The target was a pectinesterase inhibitor domain-containing protein from Lamiales, with this sequence: MAQTSTAVYFLLALLSSSAVSALKLNPFCANSDDQTLCSQLAGGAKTWAEAMTHTLESVRDKVKAGKCIAYGVESKLPQDFRPQTKESIAATCREAYDNVVDNIEQCIGFVKSDPYSSLDTYLSATTFTDCTDGLNEFKVTLPEVADYDKEVLKLSGILLAVAQKKQH

The starting design was an 86-residue minibinder: MSKEERLRRLQKRDFSLLEEVFRRMMEFIKEMMEYVRKNSELFSKEEFIEIMEELLDLKRGVRKVYRELIKELTEIFRKEYRELRK

Predicted starting complex, target first:
């Protein structure tokens, strides 16, 4: 009985100490609604600056991977829309993703140089749903965009939660 | 005011008023778009599309100005902080 309990505990510890440590145990994720995902993004970081940087980089990379979705919106719009209408919607989607990437990249630079003012300012200025909102105004639904924007919005909550744990 | 307090205020930069103004402007544009959508029968199809395009472009323009303003003010305050510390 004691040997079995010890072996199970050891296996759980091994899982936690390698890939799983990013999944469950990062204290800088304490305020997050999804501590498992937050810990995955923080990547085993031991300091706040490390956790904040890893999380910012992970979200940036996710948004960059979705840029082709946003840049492909024009060709998926109703064919009876005027070219000017299609361009206005497409520009909204391109700028939404470009602005998020730019703001997150600025935030990465601010982790060390300005974590108490510029980081918070740029995080709060980041809007993650502008593409889907623009489509909805014209009663257009592109599920691929909507699903991706929803995922990125969840990640924005993780960024805010990690930022709240900065040390004073 | 002392040098130490001036340094602290330059570092703390509270943009909450600007953020609130921006949020209100975006909310106002959203409400205008909703009014146009709910009253779409009062416009021809071409008129509806043109008004919605103008509102969407206005929304993008307001966001662009706000982003540029935040970046410019941030750089000004960071520069003044560095100069005062010398």
């Amino acid at each position: 009985m004691a040997q079995t309990s010890t072996a199970v505990y050891f296996l759980l510890a091994l899982l936690s100490s390698s890939a799983v440590s990013a999944l469950k145990l990062n204290p800088f994720c304490a305020n997050s609604d999804d501590q498992t995902l937050c810990s995955q993004l923080a990547g085993g970081a031991k300091t706040w600056a490390e956790a904040m940087t890893h999380t910012l980089e992970s979200v940036r990379d996710k948004v960059k991977a979705g840029k082709c979705i946003a840049y492909g919106v024009e060709s998926k719009l109703p064919q009876d829309f005027r070219p000017q209408t299609k361009e206005s919607i497409a520009a909204t989607c391109r700028e939404a993703y470009d602005n998020v990437v730019d703001n997150i990249e600025q935030c990465i630079g601010f982790v060390k140089s300005d974590p108490y003012s510029s980081l918070d300012t740029y995080l709060s200025a980041t809007t993650f749903t502008d593409c889907t909102d623009g489509l909805n105004e014209f009663k257009v639904t592109l599920p691929e965009v909507a699903d991706y924007d929803k995922e990125v919005l969840k990640l924005s909550g993780i960024l805010l939660a990690v930022a709240q744990k900065k040390q004073h | 005011m002392s040098k130490e307090e001036r340094l602290r205020r330059l570092q703390k930069r509270d943009f909450s008023l600007l953020e609130e103004v921006f949020r209100r402007m975006m909310e106002f544009i959203k409400e205008m778009m909703e009014y146009v959508r709910k009253n779409s029968e009062l416009f021809s199809k071409e008129e509806f599309i043109e008004i919605m395009e103008e509102l969407l472009d206005l929304k993008r323009g307001v966001r662009k100005v706000y982003r540029e303003l935040i970046k410019e003010l941030t750089e000004i305050f960071r520069k003044e902080y560095r100069e005062l510390r010398k």

The site was a largely helical face of the target. Toward one end lay Arg82, Thr85, Ser88 and Thr92, alongside Glu137 and Phe138. Acidic residues, including Glu95, Asp102 and Asp130, led toward Thr121 and Tyr122 at the other. The binder rested its second helix along this face, with support from its first.

Every structure was a model, and computation alone decided whether a substitution strengthened binding, weakened it or left it unchanged. Each step began from the best design so far, the incumbent.

## Step 1: Met52

We began by changing the binder's Met52 to Phe. The methionine had packed against the target's Glu137 and Phe138. The variant ranked far worse, so the starting design stayed. Phenylalanine reached the same residues, but the binder's Arg37, Lys45 and Ile49 lost their contacts. A rigid ring probably fitted poorly where a flexible chain had lain, disturbing that end of the interface.

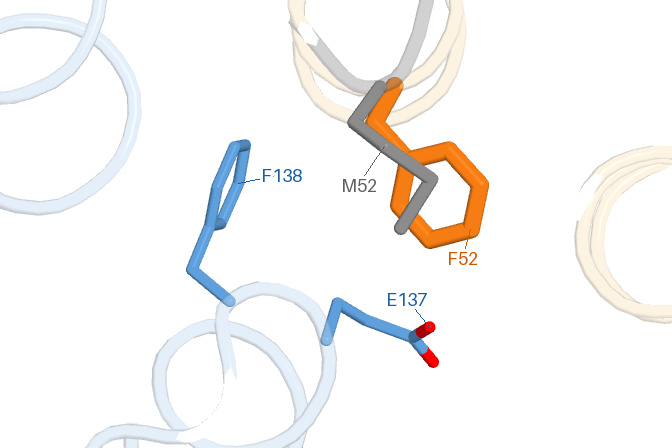
Met52 to Phe beside the target's Glu137 and Phe138, with the old side chain in gray, the new one in orange and target residues in blue. The close-ups each come from a single predicted structure, whose polar contacts are dashed; a bond that most other predictions lack is treated as absent in the text.

## Step 2: Leu56

Next came Leu56 to Glu, replacing a binder side chain that packed on the target's Ser88, Ile89, Thr92 and Phe138. This was predicted to improve binding, and it became the incumbent. Glutamate still lay against Thr92 and Phe138 and added a hydrogen bond to Thr92. The binder's Lys59 gained a salt bridge with Glu137, although its Arg13 lost its contacts. The spot seemed to suit a carbon stem with a polar tip.

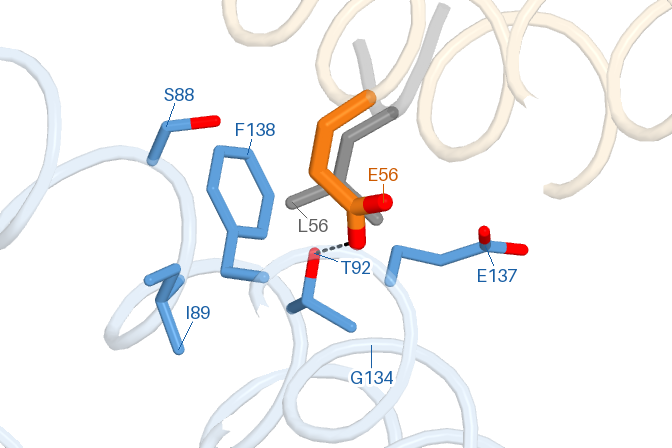
Leu56 to Glu, with the target's Ser88, Ile89, Thr92 and Phe138.

## Step 3: Arg67

The binder's Arg67 hydrogen-bonded to the target's Asn99 and Asn103 and formed a salt bridge with Asp102. With Arg67 to Met, predicted affinity was lower, and the incumbent held. Methionine packed on Asn103, Tyr122 and Ala125, while the binder's Ile70 lost its packing. Nonpolar contact was apparently a poor exchange for arginine's polar network.

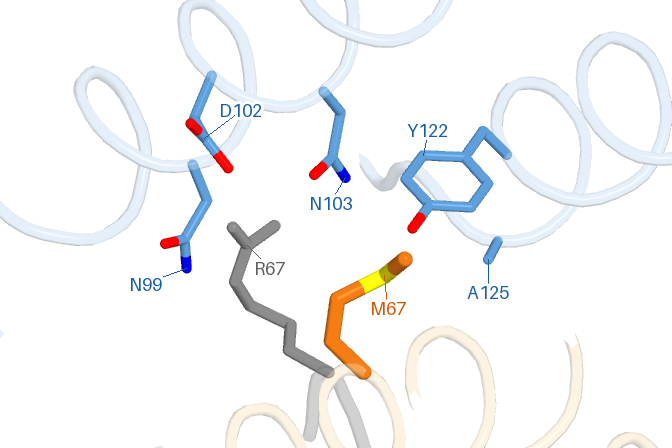
Arg67 to Met, with the target's Asn99, Asp102, Asn103 and Tyr122.

## Step 4: Arg8, Met52 and Glu53

This step combined Arg8 to Ala, Met52 to Gly and Glu53 to Asp. Arg8 had only grazed the target's Tyr116, and Met52 had packed on Phe138. Glu53 had paired with Arg82 and contacted Gln84 and Thr85. The combination was far inferior by the score and was discarded. No reliable bound arrangement emerged. Glycine removes packing and tends to destabilize helices, which made it a plausible cause, but no single substitution could be blamed.

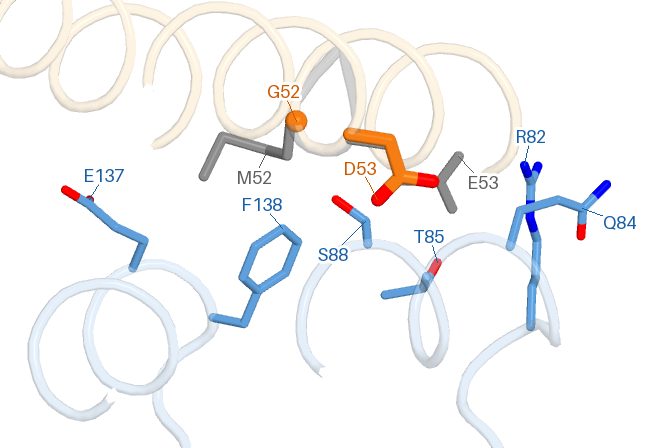
Glu53 to Asp and Met52 to Gly, laid onto the earlier design's pose near the target's Arg82, Thr85 and Phe138.

## Step 5: Arg78

Arg78 to Ala shortened a binder residue that merely brushed the target's Phe110, Ser113 and Ser118. It ranked worse, leaving the incumbent in place. Alanine made no lasting contact, but so little had been lost that the contacts did not explain the decline.

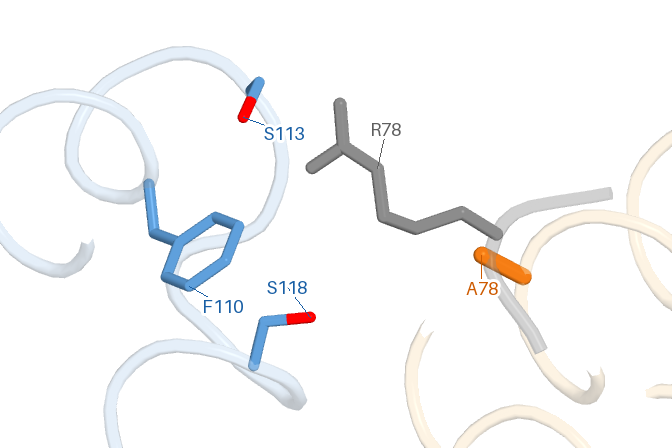
Arg78 to Ala, with the target's Phe110, Ser113 and Ser118.

## Step 6: Arg60, Arg67 and Ile70

Here we had Arg60 to Ala, Arg67 to Gln and Ile70 to Trp together. Arg60 had formed a salt bridge with the target's Glu95, packed on Ala91 and Thr92, and hydrogen-bonded to the Ser88 backbone. Arg67 had engaged Asn99, Asp102 and Asn103, and Ile70 had rested on Thr121, Tyr122 and Ala125. Predicted affinity was much lower, and none was kept. The model could not place this binder with confidence. Lost charge pairing, crowding by tryptophan, or both may have been responsible.

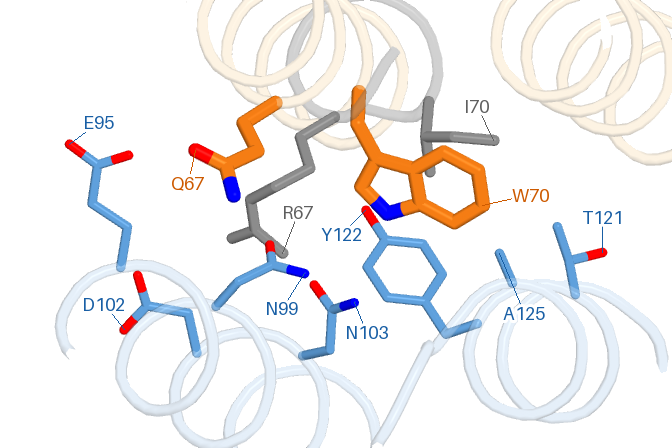
Ile70 to Trp and Arg67 to Gln, with the target's Asn99, Asp102, Thr121 and Tyr122.

## Step 7: Phe15

On the binder's first helix, Phe15 packed against the target's Thr121. Phe15 to Leu ranked about the same, and the incumbent stood. Leucine made the same contact, suggesting that an aromatic ring was unnecessary there.

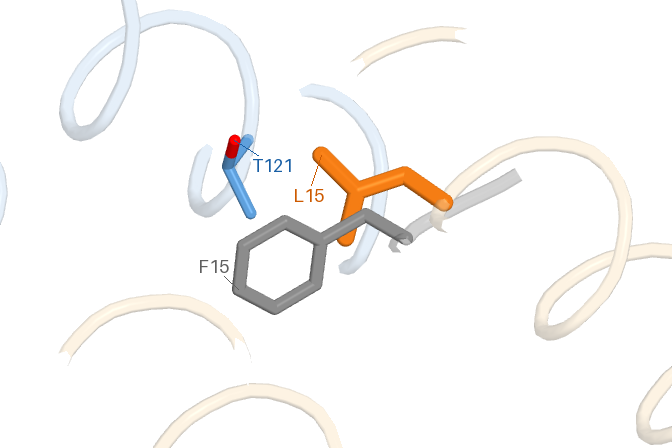
Phe15 to Leu beside the target's Thr121.

## Step 8: Arg60

Arg60 to Asn then altered, on its own, the binder residue spanning the target's Ser88, Ala91, Thr92 and Glu95. The substitution was predicted to impair binding and was dropped. Asparagine held on to Thr92 alone, through packing and a hydrogen bond. Short and neutral, it could not reproduce the salt bridge with Glu95, which probably accounted for some of the loss.

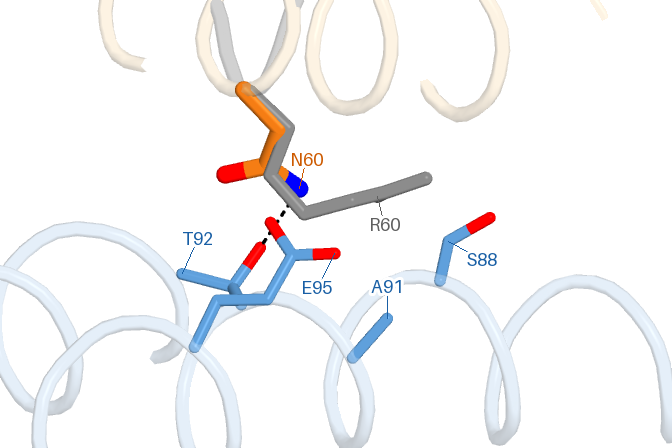
Arg60 to Asn, with the target's Ser88, Ala91, Thr92 and Glu95.

## Step 9: Met52

With Met52 to Gln, we returned to the binder residue lying on the target's Phe138. This ranked far worse, and methionine stayed. There was no dependable model of the complex to inspect. Glutamine resembles methionine in length but is polar, so, taken with phenylalanine, the result suggested a need for both flexibility and hydrophobicity.

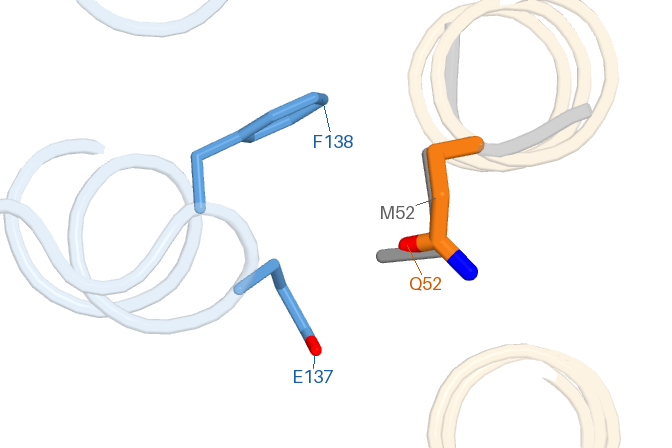
Met52 to Gln, laid onto the earlier design's pose beside the target's Glu137 and Phe138.

## Step 10: Asp57

The binder's Asp57 hydrogen-bonded to the target's Ser88. Asp57 to Leu proved inferior by the score and was set aside. Leucine found no stable partner, and the binder's Arg60 slipped off Ala91. The serine hydroxyl likely favored a hydrogen-bond acceptor opposite it.

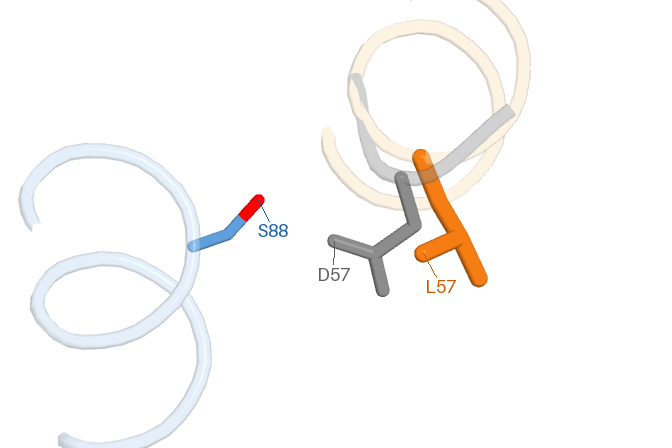
Asp57 to Leu beside the target's Ser88.

## Step 11: Glu53

Glu53 to Ser replaced the binder residue that formed a salt bridge with the target's Arg82, packed on Gln84 and Thr85, and hydrogen-bonded to Thr85. Predicted affinity was higher, giving a new incumbent. Serine gave up the salt bridge but kept a hydrogen bond to Thr85, and its backbone bonded to Ser88. The binder's Glu56 also came to pack on Ser88. Perhaps the smaller side chain let the helix settle more snugly.

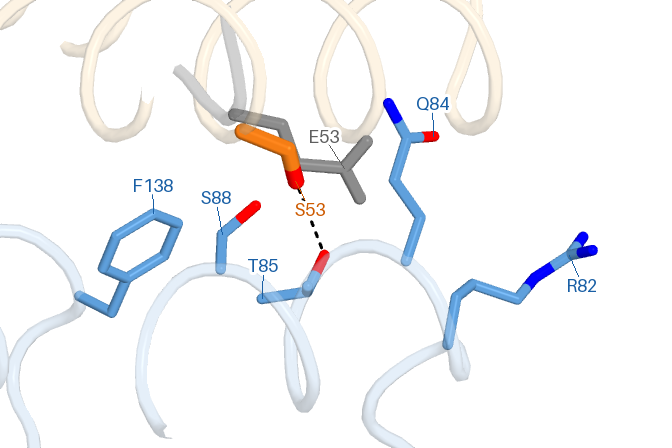
Glu53 to Ser, with the target's Arg82, Gln84, Thr85 and Ser88.

## Step 12: Met33

Met33 to Leu changed a residue on the binder's first helix that packed against the target's Glu137 and Phe138. It was predicted to impair binding severely and was not retained. Leucine touched only Glu137. Its branched shape may have fitted less well, although that modest change in contacts hardly explained so large a drop.

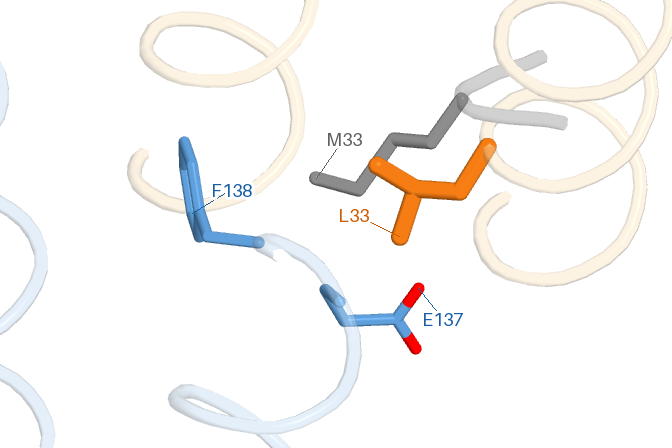
Met33 to Leu, with the target's Glu137 and Phe138.

## Step 13: Phe48, Ile49 and Lys64

This step joined Phe48 to Trp, Ile49 to Gln and Lys64 to Arg. Ile49 had packed on the target's Arg82, while the other two had no persistent target contact. The variant was superior by the score, and all three were carried forward.

Trp48 reached Phe138, and Arg64 formed a salt bridge with Glu95. Gln49 hydrogen-bonded to Thr85 and to the backbone of Asp80 and Arg82, and also packed on Phe81. A larger ring, a longer-reaching cation and an amide facing a loop could each have helped, but their contributions were not separated.

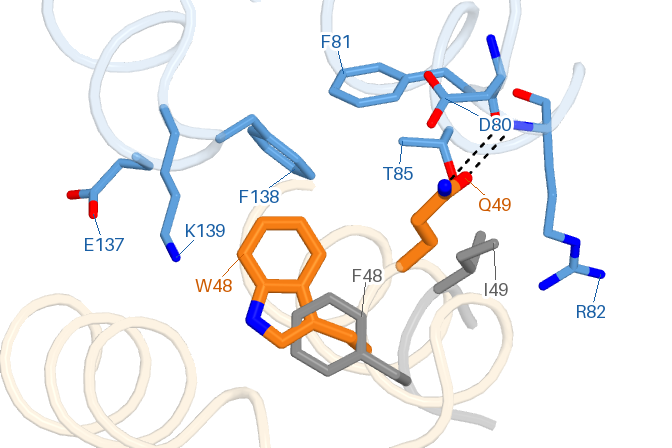
Ile49 to Gln and Phe48 to Trp, with the target's Asp80, Arg82, Thr85 and Phe138.

## Step 14: Lys71

The binder's Lys71 formed a salt bridge with the target's Asp102. Lys71 to Arg left predicted affinity essentially unchanged, so lysine remained. Arginine lost the bridge and only skimmed Tyr122, implying that this pairing contributed little.

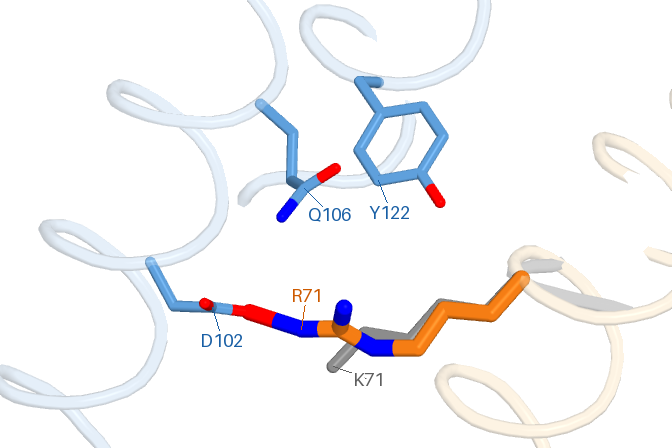
Lys71 to Arg, with the target's Asp102 and Tyr122.

## Step 15: Lys30, Glu46 and Glu56

Lys30 to Asp, Glu46 to Asp and Glu56 to Arg came together. Lys30 and Glu46 had made only glancing contact with the target's Glu137 and Arg82, respectively. Glu56 had hydrogen-bonded to Thr92 and packed on it and Phe138. The variant ranked about level with the incumbent, which was kept.

Arg56 preserved those contacts and paired with Glu137, while the binder's Arg37 lost its own bridge to that residue. Asp30 put a like charge near Glu137, and Asp46 packed on Arg82. Gains and losses may have cancelled, but position 56 appeared to accept either charge on a long, polar side chain.

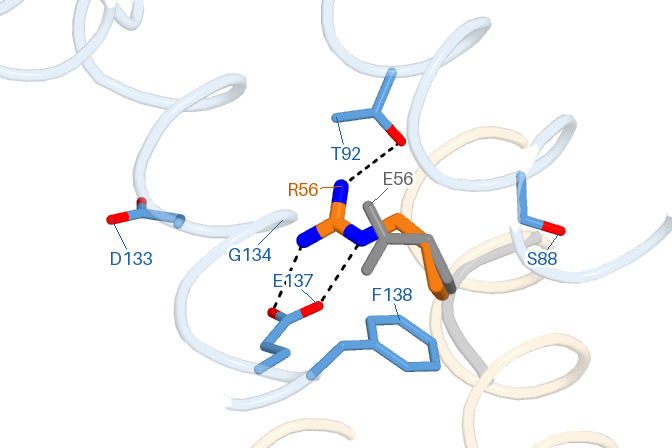
Glu56 to Arg, with the target's Ser88, Thr92, Glu137 and Phe138.

## The resulting design

The best design came from step 13 and carried Phe48 to Trp, Ile49 to Gln, Glu53 to Ser, Leu56 to Glu and Lys64 to Arg. It ranked far better than the start, with a confidently predicted interface.

Its sequence was: MSKEERLRRLQKRDFSLLEEVFRRMMEFIKEMMEYVRKNSELFSKEEWQEIMSELEDLKRGVRRVYRELIKELTEIFRKEYRELRK

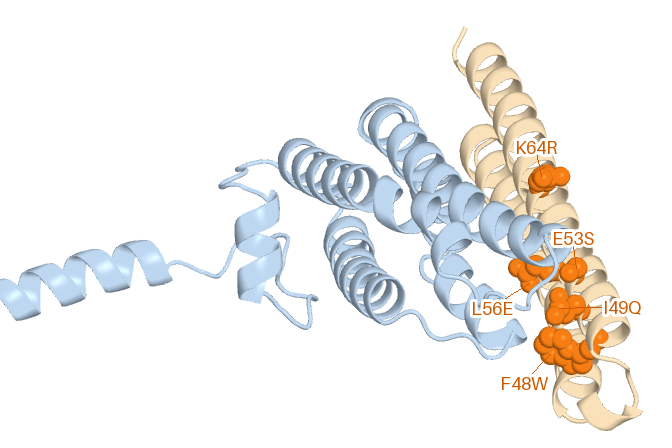
The whole final complex, with the target in pale blue, the binder in pale orange and side chains that differ from the start as orange spheres.

## What this target wanted

Near the target's Glu137 and Phe138, the predictions favored flexible, nonpolar methionines at binder positions 33 and 52. Across the target's Glu95, Asn99, Asp102 and Asn103, they favored arginines at 60 and 67. Along its Thr85, Ser88 and Thr92, they preferred hydrogen-bonding partners: a small serine at 53, aspartate at 57 and a long polar residue at 56. Trp48, Gln49 and Arg64 were favored as a group, while binder positions 15 and 71 tolerated conservative substitutions.

The predictions argued against a ring or an amide at 52, leucine at 33 or 57, and the neutral replacements tried at 60 and 67. They also argued against trimming the binder's Arg78 to alanine, however marginal its contacts looked.